Target, a tropinone reductase-like protein from the BOP clade of grasses: MAVAGCGSREERWSLAGATALVTGGSKGIGHAIVEELAGFGARVHTCSRNAAELEECRRLWEEKNLRVTVSVCDVLVRAQREKLMETVRQTFDGKLDILVDSEYMKQENSKTLLGRSGKPVEIASAVSFLCMPAASYITGQVICIDGGRTISS

Starting binder, a 69-residue minibinder: QSGFLLIAYRKGGDKPIVIRLPEDDDDEDDEEKIEKFLEKIQEKLREHLKNQLSAYLAIFDLIEEYEKQ

Co-folded model of the target and the binder:
């Protein structure tokens, strides 16, 4: 009955029903993003090159009742990313709402975040908000998240 | 050095959001490169409106190109 009220506070601050692909989700910021999106109700598919890490994550996510599927993929290899997208098409019945690419931030960004007091979950919180209906007017932007605006060299 | 996250969010339009984790450096060259990259992604999303998955594949092509610079 009244559940169909679009735009309710609960609906605007939720990812229920959304489908997401997060590349690089087996560790670091990508892992935190997968957990945050799934924790707000999204169905998430993720990938990484490390099969053992991915399977460990999958088991832990299943234990937390998070809806996450995984596949092994090096997204810098065209044939592999093409196969990834076909898997995503099948998994989400052709509908992918959210794409987060975190593979580009591999070693360097993980070290920077840990060394600058930023935590992966703090980045993931911003990402999850930006994917929600509550942030629907924020688009086409470059957003800097640096944990304090302190100038240091 | 510093990196970014790309969010393609479809509600309210198919325009990406880039999240940067840089120092407070106003390196005009880096910022200009990111803005041009964002514009190219927006064009690919616009060109592929009826097939989101082909748009995302084109975006991965742009990401690969950007990383080679």
């Amino acid at each position: 009955m009244a559940v169909a009220g679009c735009g309710s506070r609960e609906e605007r601050w939720s990812l229920a029903g959304a489908t997401a692909l997060v590349t690089g989700g087996s560790k670091g910021i990508g892992h935190a993003i997968v957990e945050e999106l799934a924790g707000f109700g999204a169905r998430v598919h993720t990938c990484s090159r490390n099969a053992a890490e991915l399977e460990e994550c999958r088991r832990l996510w299943e234990e937390k009742n998070l809806r996450v599927t995984v596949s092994v993929c090096d997204v810098l290899v065209r044939a592999q990313r093409e196969k990834l997208m076909e898997t995503v098409r099948q998994t989400f019945d052709g509908k992918l709402d959210i794409l987060v690419d975190s593979e580009y931030m591999k070693q360097e960004n993980s070290k920077t975040l840990l060394g600058r007091s930023g935590k992966p979950v703090e980045i993931a919180s911003a990402v999850s908000f930006l994917c929600m209906p509550a942030a629907s007017y924020i688009t086409g932007q470059v957003i800097c998240i640096d944990g304090g605006r302190t100038i240091s060299s | 050095q510093s990196g970014f996250l790309l969010i393609a969010y479809r509600k309210g339009g198919d325009k990406p959001i880039v999240i940067r984790l840089p120092e407070d450096d106003d390196d005009e060259d880096d910022e200009e490169k990111i803005e041009k990259f964002l514009e190219k992604i927006q064009e690919k999303l616009r060109e592929h409106l009826k097939n989101q998955l082909s748009a995302y594949l084109a975006i991965f092509d742009l990401i690969e190109e950007y990383e080679k610079q």

The site combines strands, helices and loops of the target. Binder strand 1 pairs with target L99 and D101, strand 2 pairs with target Q141 to I145, and side chains from both reach the helix bearing V127 and L130. Binder helix 2 lies against target R78, R81, M85 and L96. All structures and binding effects are computed, and none is measured. The starting binder is the first baseline, and each design is built on and compared with the baseline of the moment.

The first design combines F4V, I7V and I34L. Binder F4 grazes target D101, M105 and N109, I7 rests on V127 and L130, and I34 brushes V142. The prediction is a neutral change, and the baseline stays. V4 remains peripheral, V7 keeps only target V127, and L34 sits more firmly on V142, so small gains and losses may cancel.

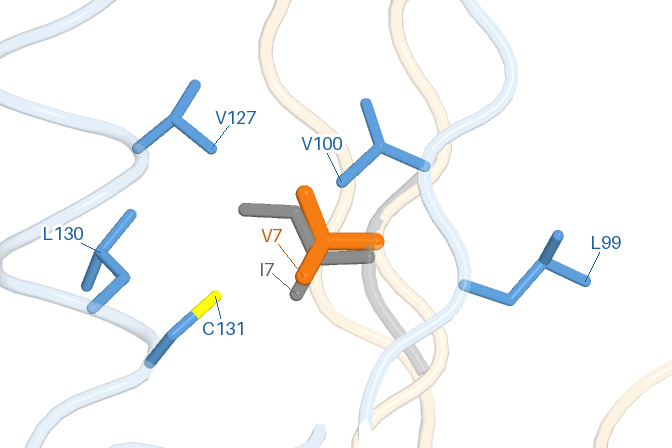
I7V near target L99, V127 and L130, with the old side chain in gray, the new one in orange and target residues in blue. Here and below, any dashes link polar atoms that lie close in one sampled model; the text follows the consensus of the predictions, so the two can differ.

P16E and R20A alter binder residues that pair with the target backbone, P16 at G140 and Q141, and R20 at I143 and I145. R20 also lies against V142. The pair is predicted to reduce affinity and is dropped. No reliable pose emerges. Losing proline's rigidity or arginine's long aliphatic stem could unsettle strand 2.

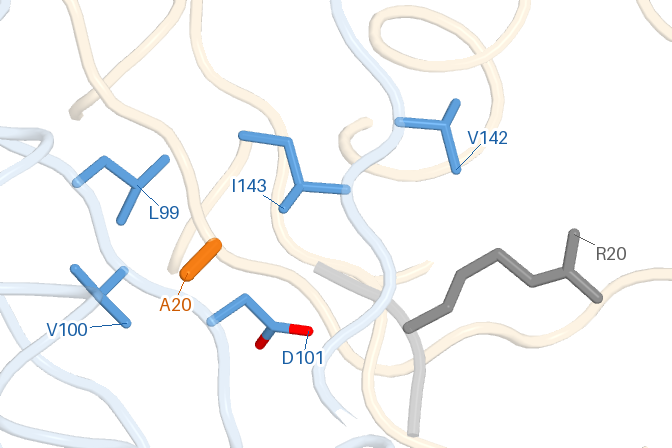
R20A near target V142 and I143, with the variant laid onto the earlier pose.

F4N alone replaces the binder ring that skims target D101, M105 and N109. The modelled hold is neither tighter nor looser, and the baseline stays. N4 finds no lasting partner. Binder G3 gains a backbone hydrogen bond to target K106 and L6 reaches V100 and M105, while L6 loses its bond to D101 and I7 leaves V127 and L130. The strand seems to rearrange without net benefit.

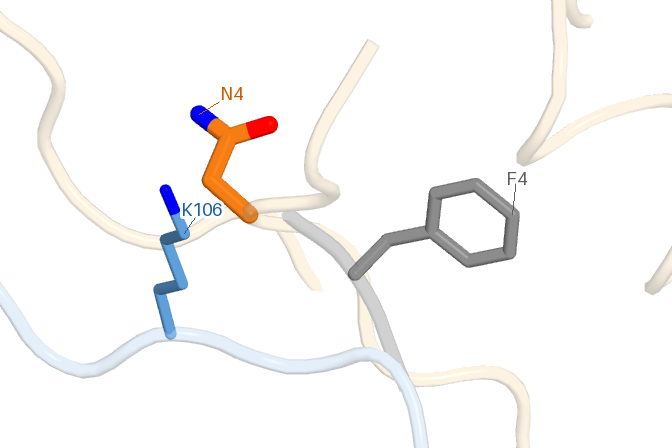
F4N near target K106, with the old binder laid onto the new pose.

A8I enlarges a strand 1 residue that touches target L99 and pairs with its backbone. The predicted effect on affinity is beneficial, and this design becomes the baseline. I8 now lies against target V127 and L130, while binder I7 leaves L130. The backbone bonds to target D101 and L99 now come from binder I7 and Y9. The strand appears to slip by one residue, placing a branched hydrophobic side chain on the nonpolar helix face.

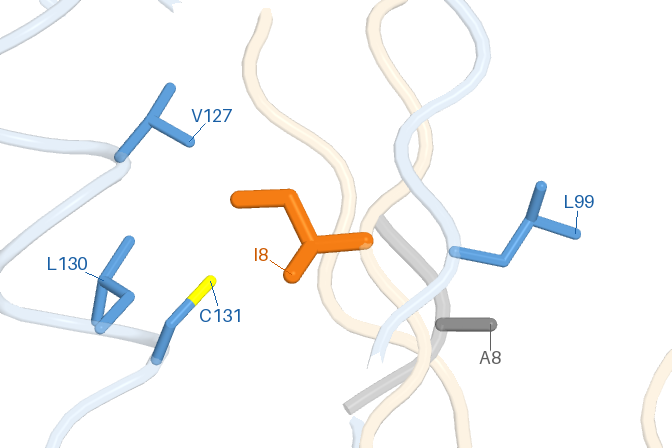
A8I near target L99, V127 and L130, with the old binder laid onto the new pose.

The next design carries F4N, L5I and E67A. Binder F4 now rests on target M105, K106 and Q107, L5 grazes D101 and M105, and E67 lies against Y104. It matches the baseline in predicted binding and is not kept. N4 hydrogen bonds to the target K106 backbone, I5 stays marginal, and A67 still reaches Y104. The charge of binder E67 therefore seems dispensable here.

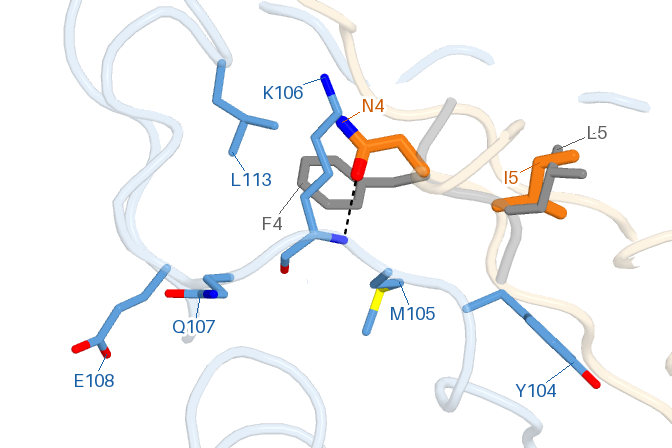
F4N and L5I near target Y104, M105, K106 and Q107.

K11R and P16R change two binder loop residues. K11 lies against target D97 and bonds to its backbone, and P16 bonds to the G140 backbone. The model indicates a much worse binder, and both mutations are dropped. The binder has no dependable placement. Proline may help shape the entry to strand 2, although the arginine at position 11 could also be responsible.

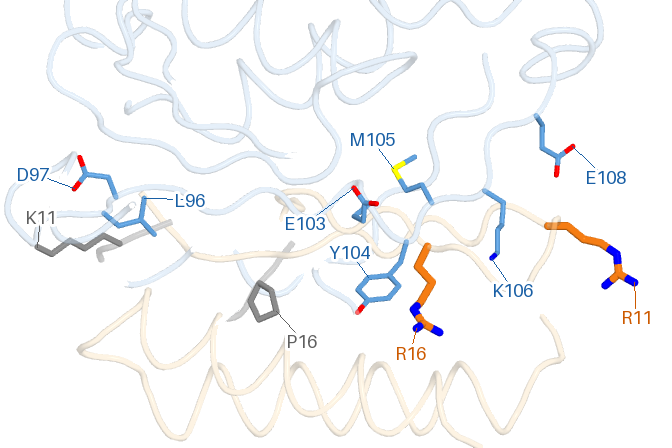
P16R and K11R with target residues including L96 and D97, the variant laid onto the earlier pose.

I7F and R20L affect both binder strands. I7 pairs with target D101, while R20 covers V142 and pairs with I143 and I145. The combination is computed to lower affinity and is set aside. L20 preserves the arginine's contacts, but F7 touches target L99 and loses the D101 bond, and binder L53 leaves target M85. A bulky ring may disturb the strand pairing, though neither mutation is tested alone.

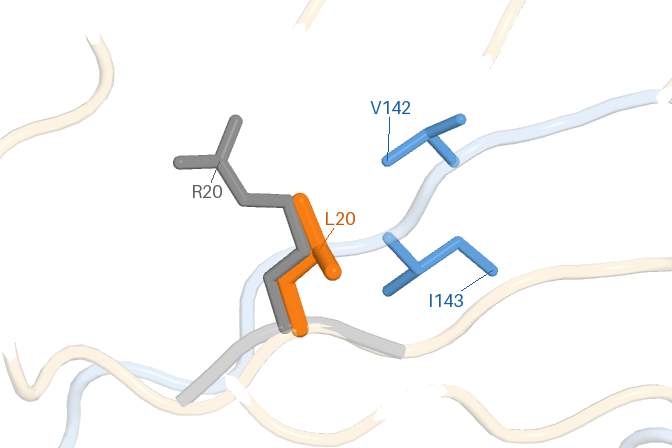
R20L beside target V142 and I143.

L6K replaces a binder leucine nestled among target I33, V100, S102 and M105. The predicted hold is far looser, so leucine stays. No convincing pose remains. The likely cause is the cost of burying a charged amine in a largely nonpolar pocket.

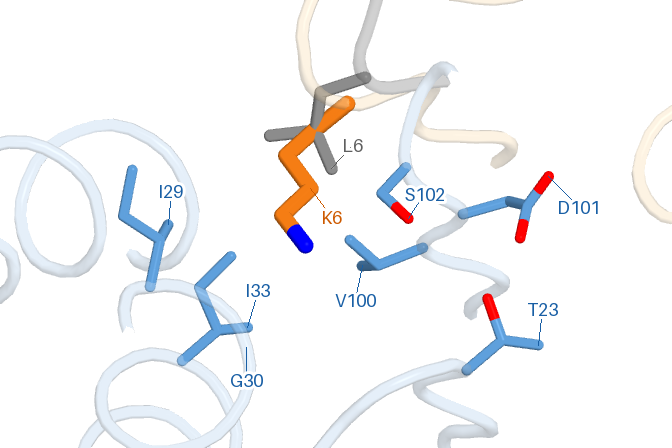
L6K among target I29, I33, V100 and S102.

D61Q and E67P lie in binder helix 2, where D61 forms salt bridges with target R78 and R81, and E67 touches Y104. The expected effect on affinity is strongly detrimental, and the baseline stays. The complex cannot be placed with confidence. Glutamine removes the charge that complements the arginines, and proline can break the helix, so either could account for the loss.

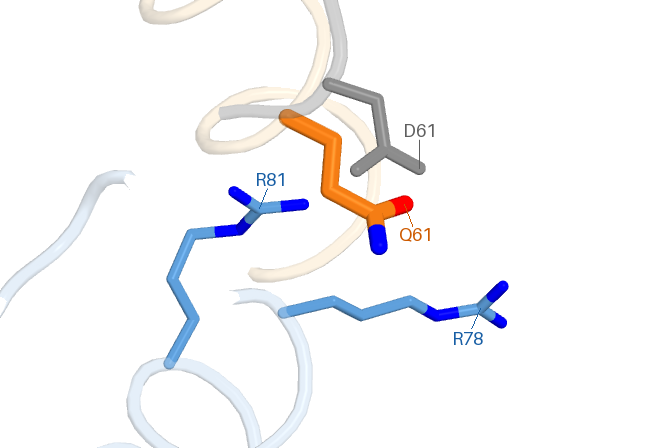
D61Q facing target R78 and R81.

K11E, I17M and I19V come next. Binder K11 contacts target D97, I17 touches L130, I138, T139 and I143, and I19 touches V127, L130 and I145. This design underperforms the baseline in predicted binding and is discarded. E11 keeps only the backbone bond, M17 trades target L130 for G140 and Q141, and V19 retains only I145. Thinner packing on the target helix is a plausible cause, as is placing an acid beside D97.

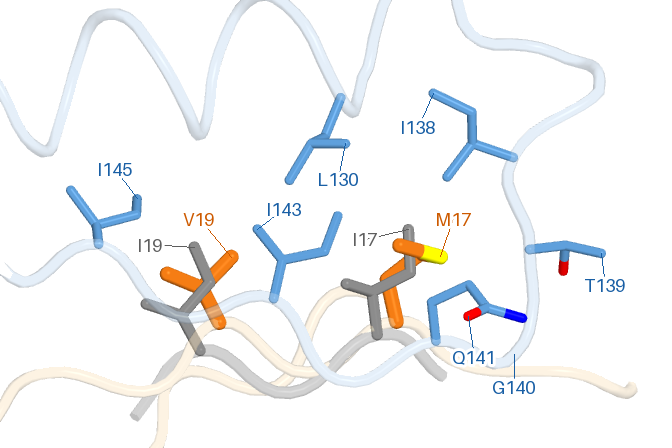
I17M and I19V near target L130, I138, I143 and I145.

F4N and I7V are now paired. Binder F4 rests on target M105 to Q107, and I7 bonds to the D101 backbone. The prediction is a better binder, which becomes the baseline. N4 only skims target Y104 and M105, and V7 keeps the backbone bond. Binder L6 gains target V127, and I59 and F60 gain L99. Smaller side chains may let the binder settle closer. Both mutations appeared in neutral designs earlier, so the benefit seems to depend on context.

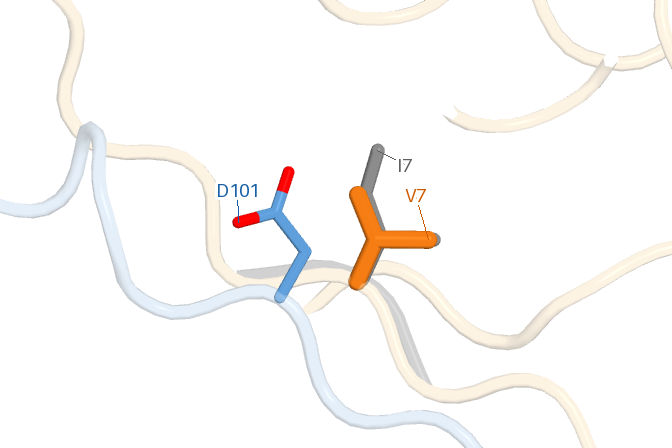
I7V beside target D101.

Q52R, F60M and I63F reshape binder helix 2. Q52 grazes target G94 and L96, F60 touches a broad patch including T23, R81, M85 and L99, and I63 meets D101 and Y104. The set is predicted to enhance affinity and is carried forward. R52 stays marginal, M60 lies against target V75 and R81, and F63 keeps the isoleucine's partners. Elsewhere, binder R10 bonds to the target S136 backbone and P22 reaches R149, while I19 exchanges L130 for I143. Flexible methionine and a ring beside Y104 may fit better, but their contributions cannot be separated.

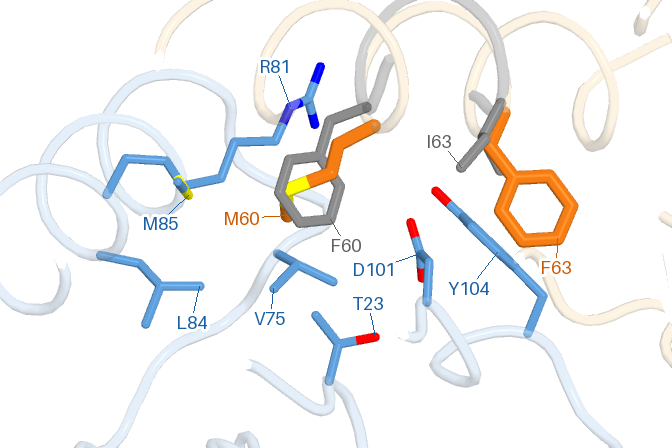
F60M and I63F near target V75, R81, D101 and Y104.

L53V and S54K alter neighbors in the same helix. Binder L53 sits against target M85, R89 and L96, and S54 has no stable partner. The computed hold is much looser, and neither is kept. V53 no longer reaches target L96, K54 contacts nothing consistently, and binder Y56 loses its hydrogen bond to the L96 backbone. Valine's shorter reach and poorer fit to helices may contribute.

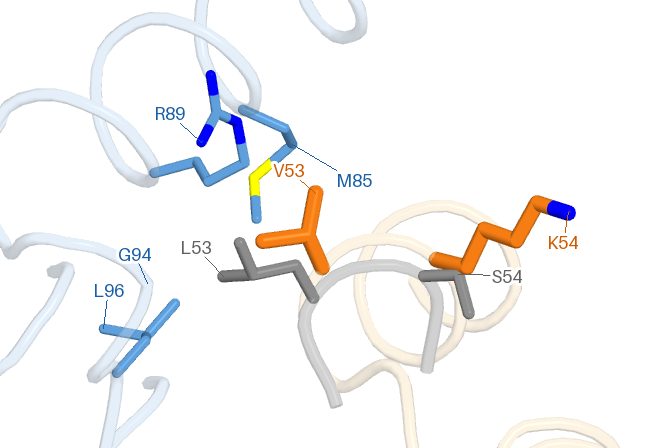
L53V and S54K near target M85, R89 and L96.

In K15P with M60R, the replaced binder lysine bonds through its backbone to target T139 and touches G140, and the methionine contacts V75 and R81. The predicted effect on affinity is severely detrimental, so the baseline stands. P15 retains the lysine's contacts and adds a backbone bond to target G140. R60 forms a salt bridge with target D101 but leaves V75, and binder R10 and D26 lose links to target S136 and R149. A positive charge beside target R81 may cost more than the new bridge returns, though the proline could share the blame.

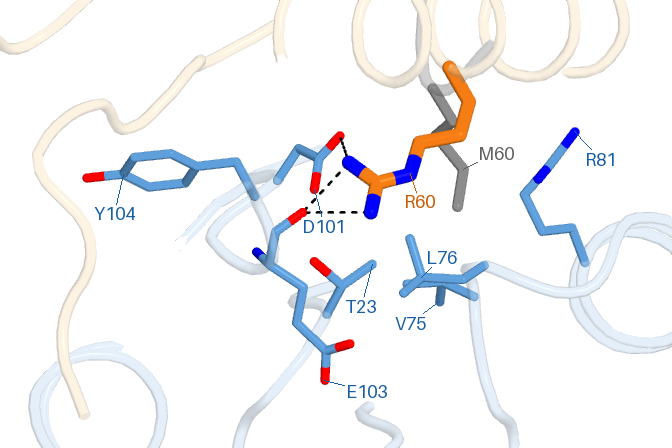
M60R near target V75, R81 and D101.

K11Y and P16V revisit the binder residues that bond to target D97 and G140. The design falls short of the baseline in modelled binding and is dropped. Y11 leaves target D97 for C131, M132 and P133, while V16 keeps G140 and adds T139. Binder I8 pairs with target L99, G3 loses K106, and L6 loses S102 and M105. Strand 1 appears to slide out of its favored alignment.

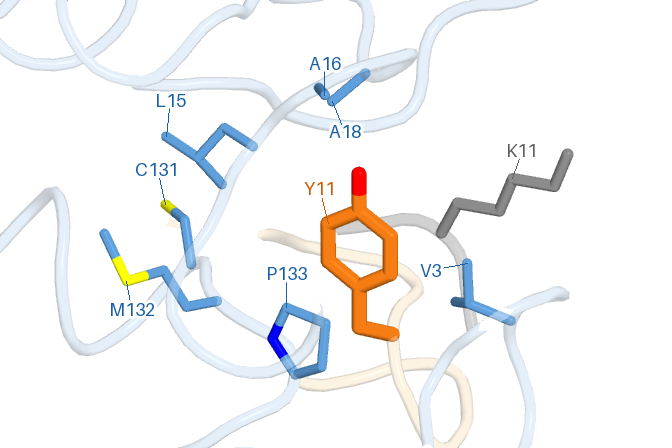
K11Y near target C131, M132 and P133, with the old binder laid onto the new pose.

Q1S and Y9V change the binder's first residue, which has no steady contact, and a strand residue that pairs with target L99. The result is probably a better binder by the model's estimate, and it becomes the baseline. S1 remains free, V9 keeps the pairing, and binder I59 loses target L99. The contacts do not explain the gain, although valine's preference for strands may help.

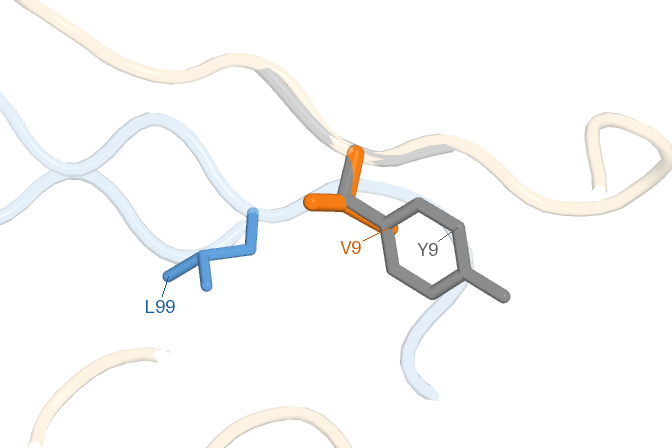
Y9V beside target L99.

D14P and N51D replace binder loop residues with no persistent target partners. The pair is expected to reduce affinity and is not retained. P14 touches target T139, and D51 forms a salt bridge with R89. However, binder I19 exchanges target I143 for L130, L21 loses I145, and L57 loses R78. The new peripheral contacts may come at the expense of central packing.

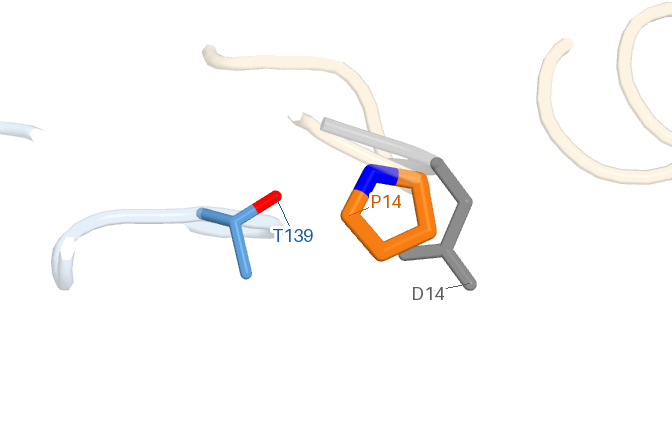
D14P beside target T139.

D24A and Y56K remove two binder side chains with polar contacts. D24 forms a salt bridge with target R149, and Y56 lies against L96 and L99 while hydrogen bonding to the L96 and D97 backbone. The predicted hold is far looser, and the baseline stays. No trustworthy pose is found. Lysine is probably a poor substitute for a ring between leucines, and the lost salt bridge may add to the damage.

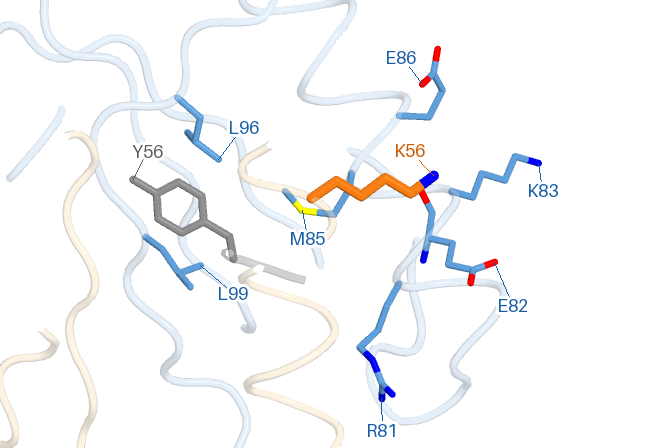
Y56K near target M85, L96 and L99, with the variant laid onto the earlier pose.

The best design overall carries Q1S, F4N, I7V, A8I, Y9V, Q52R, F60M and I63F. It has a confidently modelled interface and is predicted to bind far better than the starting binder.

Its sequence is: SSGNLLVIVRKGGDKPIVIRLPEDDDDEDDEEKIEKFLEKIQEKLREHLKNRLSAYLAIMDLFEEYEKQ

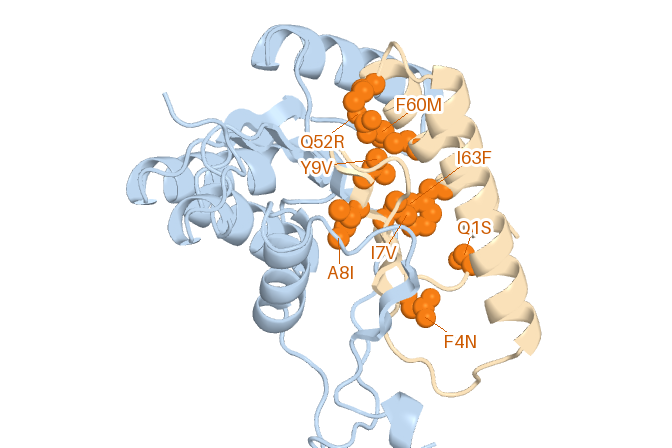
The final complex, with the target in pale blue, the binder in pale orange and side chains that differ from the start as orange spheres.

The predictions favor a binder that pairs with two target strands and fills the nonpolar surface between them. On strand 1, valines at binder positions 7 and 9 supply backbone bonds to target D101 and L99, while L6 and I8 provide hydrophobic packing around M105, V127 and L130. On strand 2, binder V18 and R20 pair with target Q141 to I145, flanked by aliphatic packing from I17, I19 and L21. Helix 2 is favored with leucine at 53 and tyrosine at 56 near target L96, methionine at 60 and phenylalanine at 63. Acids at binder positions 61 and 64 complement target R78 and R81, and another at 24 meets R149.

The clearest thing to avoid is a charge at binder position 6. Evidence from combined mutations also argues against positive charges at 56 or 60, a large ring at 7, shorter side chains at 19 or 53, proline in helix 2, and replacing K11, P16 or D61. Added salt bridges bring no predicted gain in designs that also lose established packing.